Interviewer: The site mixes exposed aromatic rings with charged side chains, so a binder must cover greasy surface without leaving charges unpartnered. It belongs to a ribosomal subunit interface protein from Candidatus Doudnabacteria.

The target sequence: MNITIKTTNFKLTNAIREYVENKLKSLYRHSGKLQIARIELEFLETKHTGEKYRAEATVDAPHAVYRAESTMTDLYASIDTLIPKIVTQIEKNKEKSVSKNRKAQRELKAQQ

The starting antibody Fv: VH: QVQLKESGPGLVAPSQSLSITCTVSGFSITYYELHWVRQPPGKGLEWLGIIHPFNEKAYDSALMSRLSISKDNSKSQVFLKMNSLQSTDTAMYYCASPSRRRINIIMYWGQGTLVTVSA VL: DVLMTQTPLSLPVSLGDQASISCRSSQILEDDNGITWVEWYLQKPGQSPKLLIYKASKRASGVPDRFSGSGSGTDFTLKISGVEAEDLGVYYCFQSLEDPYTFGGGTQLEIK

Computed backbone of the complex, before any changes:
């Protein structure tokens, strides 16, 4: 999986890069088909309700795009909360595929 | 309120090891980096090293063979160890941290602890 | 390693004068986003350093308007308009772009 990281209003350090990459590696346990992850990390200065960190992930697979966003007071906390949100979407997509296959098999049997 | 407090041995003999503890309150070291900086008496500030939230580290190039930084998140403590002390290691030692708003920028400093290396 | 060279080493001024402190780096201190990672600190006698300027030109919270930072590339300047007694101490520039991070040698601001 190719990972790109963009930061706005703060510096992308090697520590941040390694942390993001390690967290995204855990997604492979849920899908081996993930291709590209685009990560945006932004410090929101005086926007809306104060100073917070926004983290956004867009993860591409052959027939799906998974997207999650989190805004927290701490950068690493914002990164941490992205992962379960993406996992939920991956697992929902797997359930949809299983349901469609079962429906298609039942419809084929009914034509017999 | 963020507070940093260094605790060190005061006087240490040459060739021995230095251990300094930075105790942090009002601020989580789990998610934030800490820096060590020293200042020999009457001289300027010297950056020593950094420990990041998940134990990635960097050190001053000239001192890296003698330095080790570690931490204990549960105790909210960061540790500096320096081996093979020389009289030129006599200095005020500071720990320092960013703020939540400016994570790449040192903002908070401890009061410092003086370490004297003398025979 | 990045060398930070400050001039002058000692700067005697009269109260109310303008003071100008120069810092020169051995490398360009601008990141890929065009942000310059230079800080200025003031250390008053017997005290820990305090942040004055970050990202070359931005004043930290609570820092008076008489302090201004400027510069790009390898040349940076701290200016103090209307020096007050509370401004006395040692000023340090600091690069935070590339590890190992490095301080300048310091400039002592003192009254004539």
């Amino acid at each position: 999986m190719n990972i790109t990281i963009k930061t706005t209003n703060f510096k992308l350090t090697n520590a941040i890069r390694e942390y993001v990459e390690n967290k995204l590696k855990s997604l492979y346990r849920h899908s081996g088909k993930l291709q590209i992850a685009r990560i945006e990390l932004e410090f929101l200065e005086t926007k809306h309700t104060g100073e917070k960190y926004r983290a956004e992930a867009t993860v591409d697979a052959p027939h799906a795009v998974y997207r999650a966003e989190s805004t927290m007071t701490d950068l690493y906390a914002s990164i941490d909360t992205l992962i379960p949100k993406i996992v939920t979407q991956i697992e929902k997509n797997k359930e949809k595929s299983v349901s469609k296959n079962r429906k298609a098999q039942r419809e084929l049997k009914a034509q017999q | 309120q963020v507070q940093l407090k260094e605790s060190g041995p005061g006087l240490v003999a040459p060739s021995q090891s230095l251990s300094i503890t930075c105790t942090v309150s009002g601020f989580s070291i789990t998610y934030y980096e800490l820096h060590w900086v020293r200042q020999p008496p009457g001289k300027g500030l010297e950056w020593l090293g950094i420990i990041h939230p998940f134990n990635e580290k960097a050190y001053d190039s000239a001192l890296m063979s003698r330095l080790s930084i570690s931490k204990d998140n549960s105790k909210s403590q960061v540790f500096l160890k320096m081996n093979s002390l020389q009289s030129t290691d006599t200095a005020m030692y500071y720990c320092a941290s960013p703020s939540r708003r400016r994570i790449n920028i040192i903002m908070y400093w401890g009061q410092g602890t003086l370490v004297t290396v003398s025979a | 390693d990045v060398l930070m060279t400050q001039t002058p080493l000692s700067l005697p001024v009269s109260l109310g004068d303008q003071a100008s402190i120069s810092c020169r780096s051995s490398q360009i201190l601008e990141d890929d986003n065009g942000i310059t990672w230079v800080e200025w600190y003031l250390q008053k006698p017997g005290q820990s350093p305090k942040l004055l300027i970050y990202k070359a030109s931005k004043r930290a919270s609570g820092v008076p308007d008489r302090f201004s930072g400027s510069g790009s590339g390898t040349d940076f300047t701290l200016k103090i308009s209307g020096v007050e007694a509370e401004d006395l101490g040692v000023y340090y520039c600091f690069q935070s772009l590339e590890d190992p991070y490095t301080f300048g040698g310091g400039t002592q601001l003192e009254i004539k």

Numbering runs sequentially along each chain. What kind of evidence is there?

Designer: The structures, and every verdict on whether binding rises, falls or holds, are computed rather than measured.

Interviewer: Should I prioritize heavy-chain Glu56 to Tyr with heavy-chain Asn104 to Gln? Glu56 hydrogen-bonds to target Asn14 and Ala15, near Glu18; Asn104 contacts target Lys11.

Designer: Yes, predicted binding rises, and this becomes the parent. Tyr56 lies against target Asn14, Ala15 and Glu18, probably relieving repulsion between the glutamates. Gln104 keeps a hydrogen bond to target Lys11's backbone and reaches Phe10. Either mutation could be responsible.

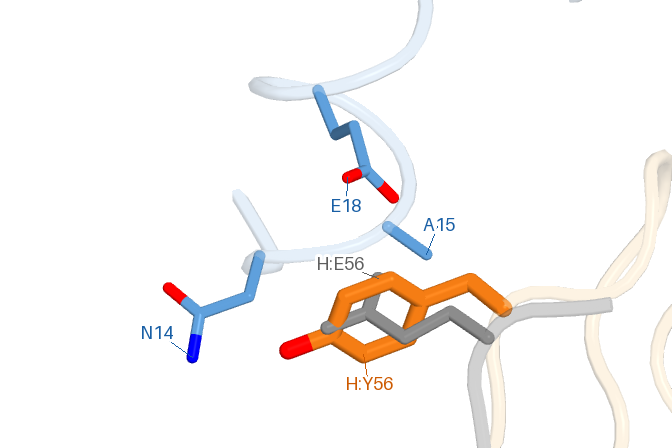
Heavy-chain Glu56 to Tyr beside Asn14, Ala15 and Glu18, with the old side chain gray, the new orange and target residues blue. Throughout, dashed lines are the polar contacts of just the one model drawn; the text goes by what most predictions agree on, which may be fewer bonds.

Interviewer: Is heavy-chain Phe54 to Asn with heavy-chain Arg101 to Leu favourable? Phe54 rests on target Tyr19 and Tyr76; Arg101 grazes target Phe43 and Lys52.

Designer: Strongly unfavourable on this parent, by prediction. No reliable pose emerges, so contacts cannot explain it.

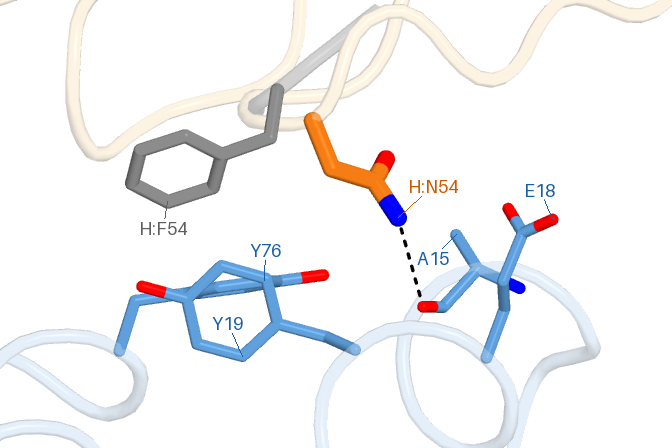
Heavy-chain Phe54 to Asn, with target Tyr19 and Tyr76.

Interviewer: Is heavy-chain Phe54 to Ile with light-chain Tyr101 to Met stronger or weaker? Besides that ring packing, it changes a hydrogen-bond partner of target Lys11.

Designer: Weaker, as modelled. Ile54 meets target Glu18 instead of the tyrosines, and Met101 makes no lasting contact. Either loss might matter.

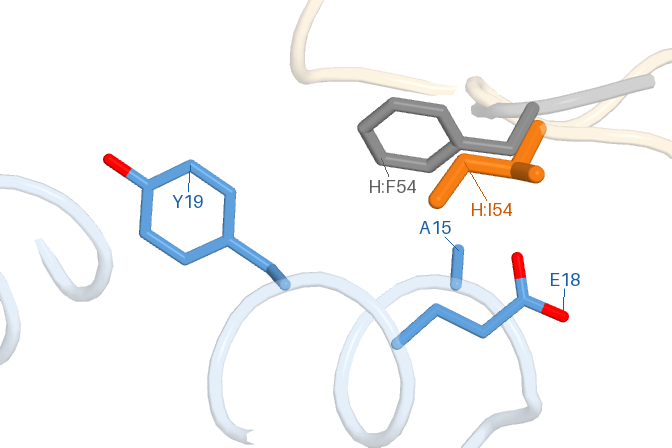
Heavy-chain Phe54 to Ile near target Glu18 and Tyr19, with the parent overlaid on the new pose.

Interviewer: Does heavy-chain Gln104 to Phe with light-chain Tyr101 to Gln outperform the parent? Both current residues hydrogen-bond to target Lys11.

Designer: No, it is predicted to underperform badly, with no dependable pose. Disturbing the polar contacts around that lysine is a plausible cause.

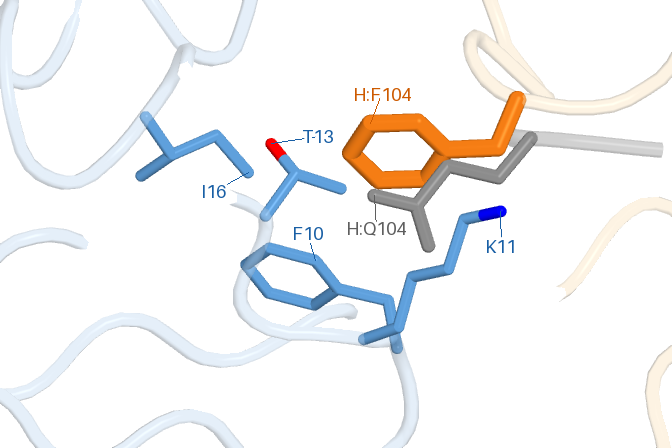
Heavy-chain Gln104 to Phe, with target Phe10 and Lys11.

Interviewer: Where does light-chain Asp31 to Glu with light-chain Leu97 to Glu stand? Both positions brush target Lys11, and Asp31 also Phe10.

Designer: Behind the parent in predicted binding. Glu31 packs against target Lys11, but neither glutamate forms a salt bridge with it, and light-chain bonds to target Thr7 and Glu45 disappear. Nearby opposite charge apparently isn't enough.

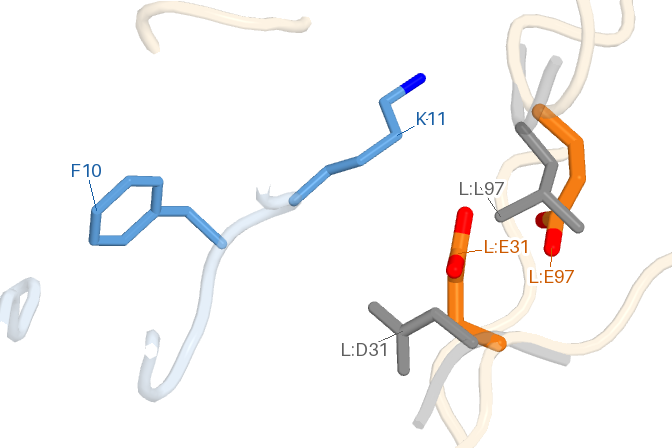
Light-chain Asp31 to Glu and Leu97 to Glu, with target Phe10 and Lys11.

Interviewer: Would you prioritize heavy-chain Tyr31 to Val with heavy-chain Tyr56 to Arg? Tyr31 covers target Asp74, Tyr76 and Ala77; Tyr56 covers target Asn14, Ala15 and Glu18.

Designer: No, predicted binding falls sharply. The pose is uncertain, but removing both rings may cost too much packing.

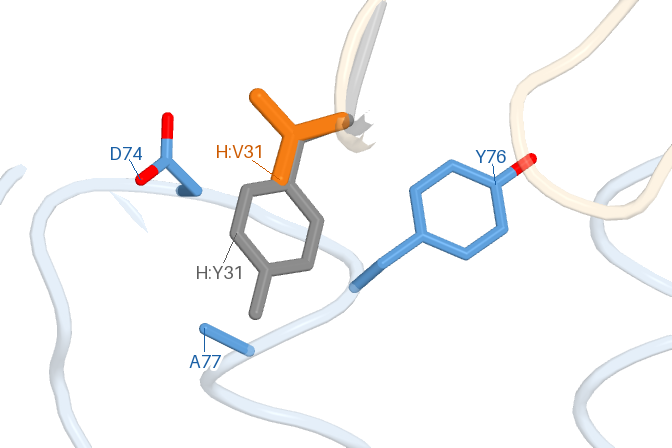
Heavy-chain Tyr31 to Val, overlaid on the parent's pose, with target Asp74, Tyr76 and Ala77.

Interviewer: Is heavy-chain Tyr31 to His with light-chain Leu97 to Tyr favourable? These touch the target's Tyr76 patch and, faintly, Lys11.

Designer: Very unfavourable, computationally. Without a trustworthy pose, I can't tell whether the smaller ring or the added bulk is responsible.

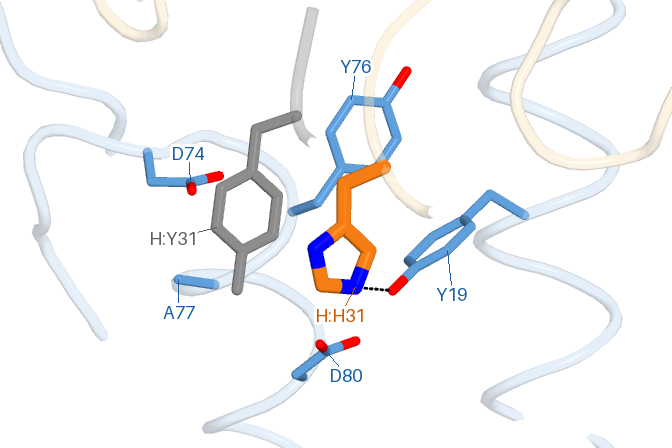
Heavy-chain Tyr31 to His, with target Asp74, Tyr76 and Asp80.

Interviewer: Is heavy-chain Tyr31 to Phe with light-chain Trp37 to Phe stronger or weaker? Tyr31 sits on that same patch, Trp37 on target Phe10 and Lys11.

Designer: Much weaker by prediction, again without a settled pose. Both remain aromatic, so the tyrosine's hydroxyl or the tryptophan's breadth may matter.

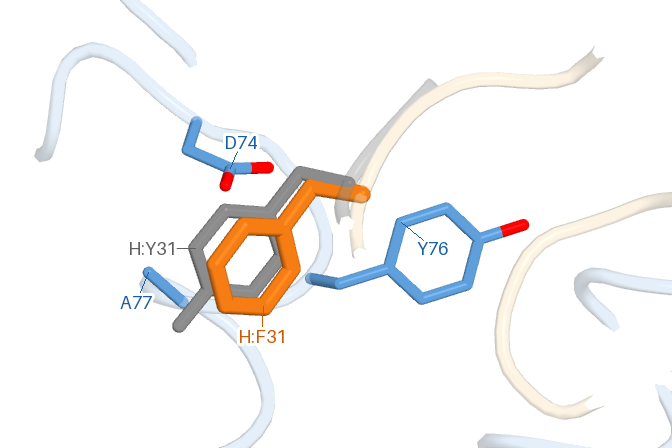
Heavy-chain Tyr31 to Phe, with target Asp74, Tyr76 and Ala77.

Interviewer: Does heavy-chain Tyr32 to Val with light-chain Tyr54 to Arg outperform the parent? Tyr32 hydrogen-bonds to target Asp74; Tyr54, in the framework, has no steady contact.

Designer: Yes, it is predicted to, and both mutations carry forward. Val32 loses contact and Arg54 only skims target Glu45, while heavy-chain Arg101 gains contacts with target Glu51, Tyr53 and Thr73. Loop repositioning or added positive charge near the glutamates could explain it.

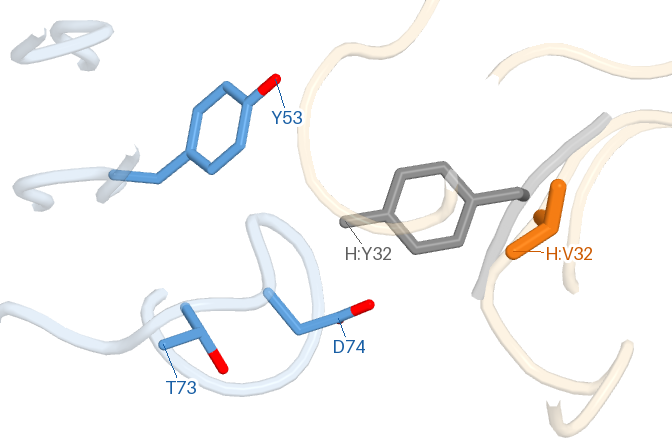
Heavy-chain Tyr32 to Val, with target Tyr53, Thr73 and Asp74.

Interviewer: Where does heavy-chain Tyr56 to Val alone stand? The ring spans target Asn14, Ala15 and Glu18.

Designer: Behind the parent, as modelled. Valine reaches only target Ala15, suggesting that broad coverage of this helix matters beyond removing the original acid.

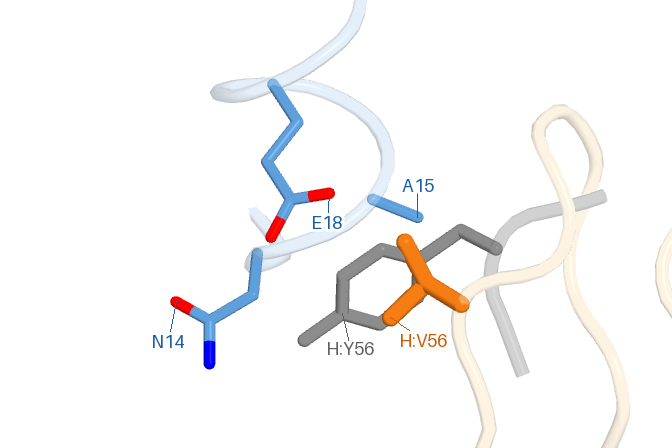
Heavy-chain Tyr56 to Val, with target Asn14, Ala15 and Glu18.

Interviewer: Should I prioritize heavy-chain Ile103 to Phe with light-chain Asn33 to Tyr? Ile103 nestles against target Phe10, Tyr53 and Leu75; Asn33 hydrogen-bonds to target Thr7's backbone.

Designer: No, expected binding drops steeply, and no convincing pose remains. Either larger side chain might crowd a close fit.

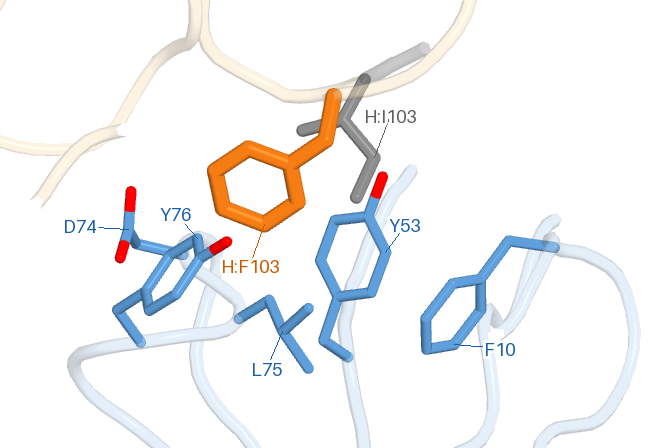
Heavy-chain Ile103 to Phe, overlaid on the parent's pose, with target Phe10, Tyr53 and Leu75.

Interviewer: Is heavy-chain Arg101 to Tyr favourable? Arg101 lies against target Glu51 and Thr73, its backbone bonded to target Tyr53.

Designer: Unfavourable, by prediction. Tyrosine keeps the backbone bond and the contact with target Glu51, but loses Thr73. A rigid ring may fit less well than a flexible chain.

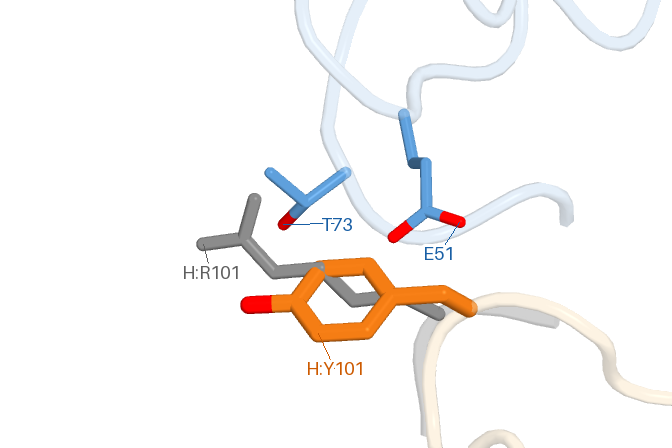
Heavy-chain Arg101 to Tyr, with target Glu51 and Thr73.

Interviewer: Is heavy-chain Pro98 to Ala stronger or weaker? This CDR-H3 proline has no steady target contact.

Designer: Stronger, as computed, making it the new parent. Alanine makes no steady contact either, but heavy-chain Tyr31 gains target Tyr19, and heavy-chain Tyr56 hydrogen-bonds to target Glu18. Some other contacts go. Freeing the backbone perhaps lets the loops resettle.

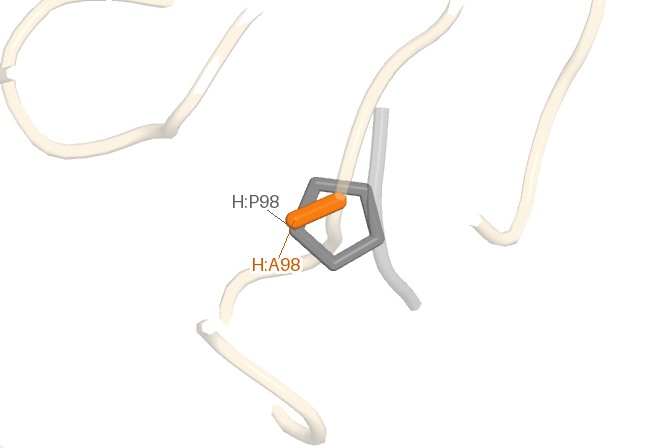
Heavy-chain Pro98 to Ala, with no target residue close enough to draw.

Interviewer: Does heavy-chain Phe54 to Glu with light-chain Arg54 to Lys outperform that parent? Phe54 now contacts target Ala15, Glu18 and Tyr19; Arg54 forms salt bridges with target Glu45 and Glu51.

Designer: No, it is predicted to do far worse. Glu54 retains only target Ala15, and Lys54 only target Glu45. An acid near target Glu18 may also be repelled.

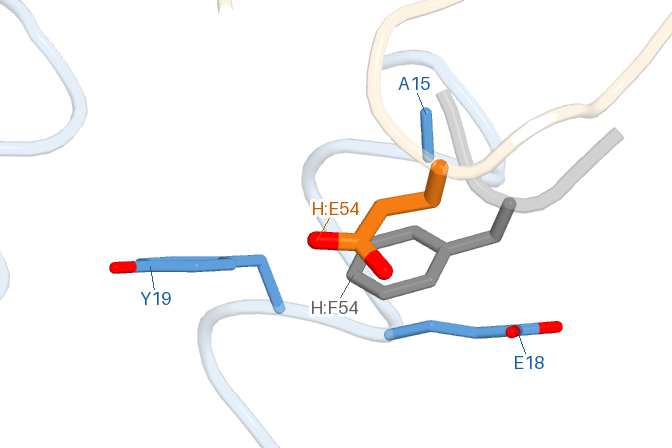
Heavy-chain Phe54 to Glu, with target Ala15, Glu18 and Tyr19.

Interviewer: Where does heavy-chain Pro53 to Gly stand? The proline presses on target Ala15.

Designer: Far behind in predicted binding. Glycine scarcely reaches target Ala15, and neighbouring heavy-chain Phe54 loses its hold on the helix. Proline's rigidity probably shapes CDR-H2.

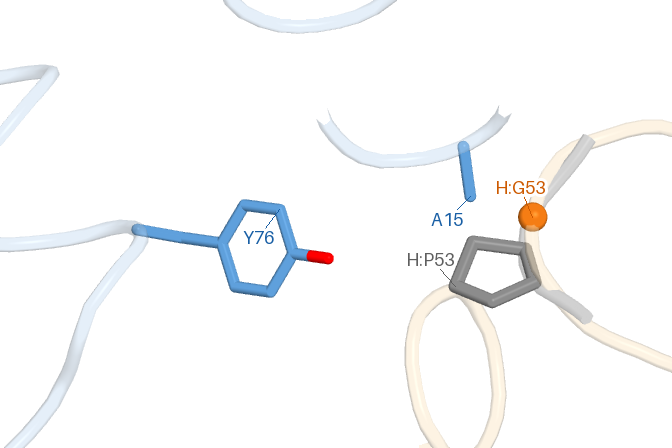
Heavy-chain Pro53 to Gly, with target Ala15 and Tyr76.

Interviewer: On this parent, should I prioritize heavy-chain Phe54 to Asn with heavy-chain Arg101 to Leu? Phe54 lies on the target's Ala15 helix; Arg101's backbone bonds to target Tyr53.

Designer: No particular reason; predicted binding is about unchanged, so the parent stays. Asn54 hydrogen-bonds to target Asn14, and Leu101 keeps the backbone bond while packing against target Phe43 and Glu51. That may offset contacts heavy-chain Tyr56 loses. The same pair fared far worse earlier, so context matters.

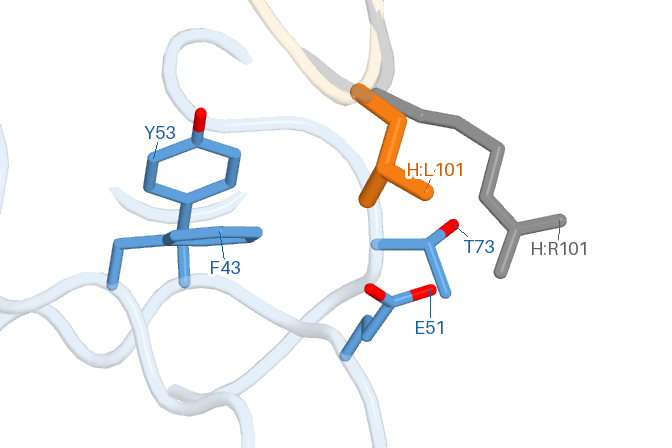
Heavy-chain Arg101 to Leu, with target Phe43, Glu51 and Tyr53.

Interviewer: Is heavy-chain Tyr31 to Phe with light-chain Asp31 to Gln favourable? Tyr31 contacts target Tyr19 and Tyr76; Asp31 grazes target Lys11.

Designer: Unfavourable, as modelled. Gln31 gains a hydrogen bond to target Leu12's backbone, but Phe31 trades target Tyr19 for Asp74, and CDR-H2 shifts from target Ala15 toward Tyr76. That shift may outweigh the gain.

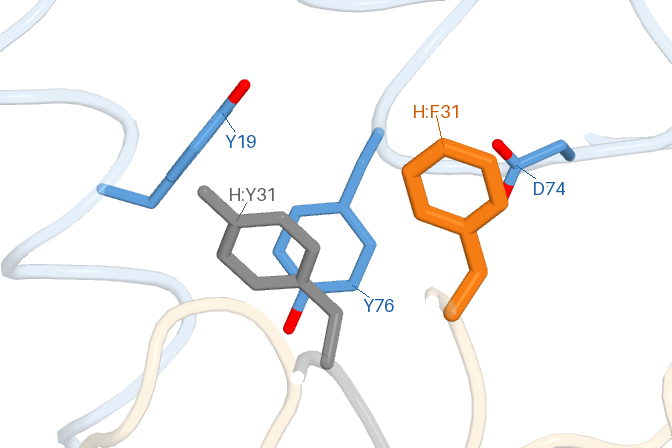
Heavy-chain Tyr31 to Phe, with target Tyr19, Asp74 and Tyr76.

Interviewer: Which design comes out best?

Designer: The one combining heavy-chain Tyr32 to Val, Glu56 to Tyr, Pro98 to Ala and Asn104 to Gln with light-chain Tyr54 to Arg. It is predicted to bind far better than the start, with a confidently modelled interface.

Its sequence: VH: QVQLKESGPGLVAPSQSLSITCTVSGFSITYVELHWVRQPPGKGLEWLGIIHPFNYKAYDSALMSRLSISKDNSKSQVFLKMNSLQSTDTAMYYCASASRRRIQIIMYWGQGTLVTVSA VL: DVLMTQTPLSLPVSLGDQASISCRSSQILEDDNGITWVEWYLQKPGQSPKLLIRKASKRASGVPDRFSGSGSGTDFTLKISGVEAEDLGVYYCFQSLEDPYTFGGGTQLEIK

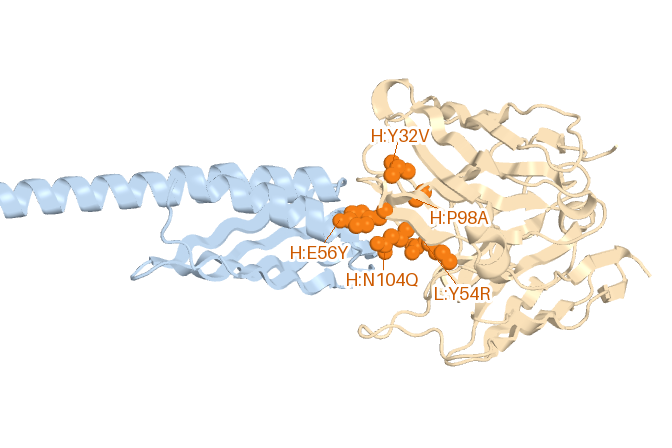
The final complex, target pale blue and binder pale orange, with mutated side chains as orange spheres.

Interviewer: What does this target want from a binder?

Designer: The predictions favor tyrosines at heavy-chain 31, against target Tyr19 and Tyr76, and 56, across target Asn14, Ala15 and Glu18. They favor heavy-chain Pro53 for loop shape and alanine over proline at 98. Heavy-chain Phe54 packs well, though asparagine is tolerated in one context.

Around target Phe10 and Lys11, the best model uses heavy-chain Ile103 and light-chain Trp37 for packing, with heavy-chain Gln104 and light-chain Tyr101 for hydrogen bonds. Target Asp74, Glu45 and Glu51 take positive partners: heavy-chain Arg100 and Arg102, and light-chain Arg54 and Lys55.

The predictions discourage acids near target Glu18, glycine at heavy-chain 53, valine at 56 and rings at 101, 103 or 104. Most mutations come in pairs, so only the preferences at heavy-chain 53, 56, 98 and 101 have support from single mutations.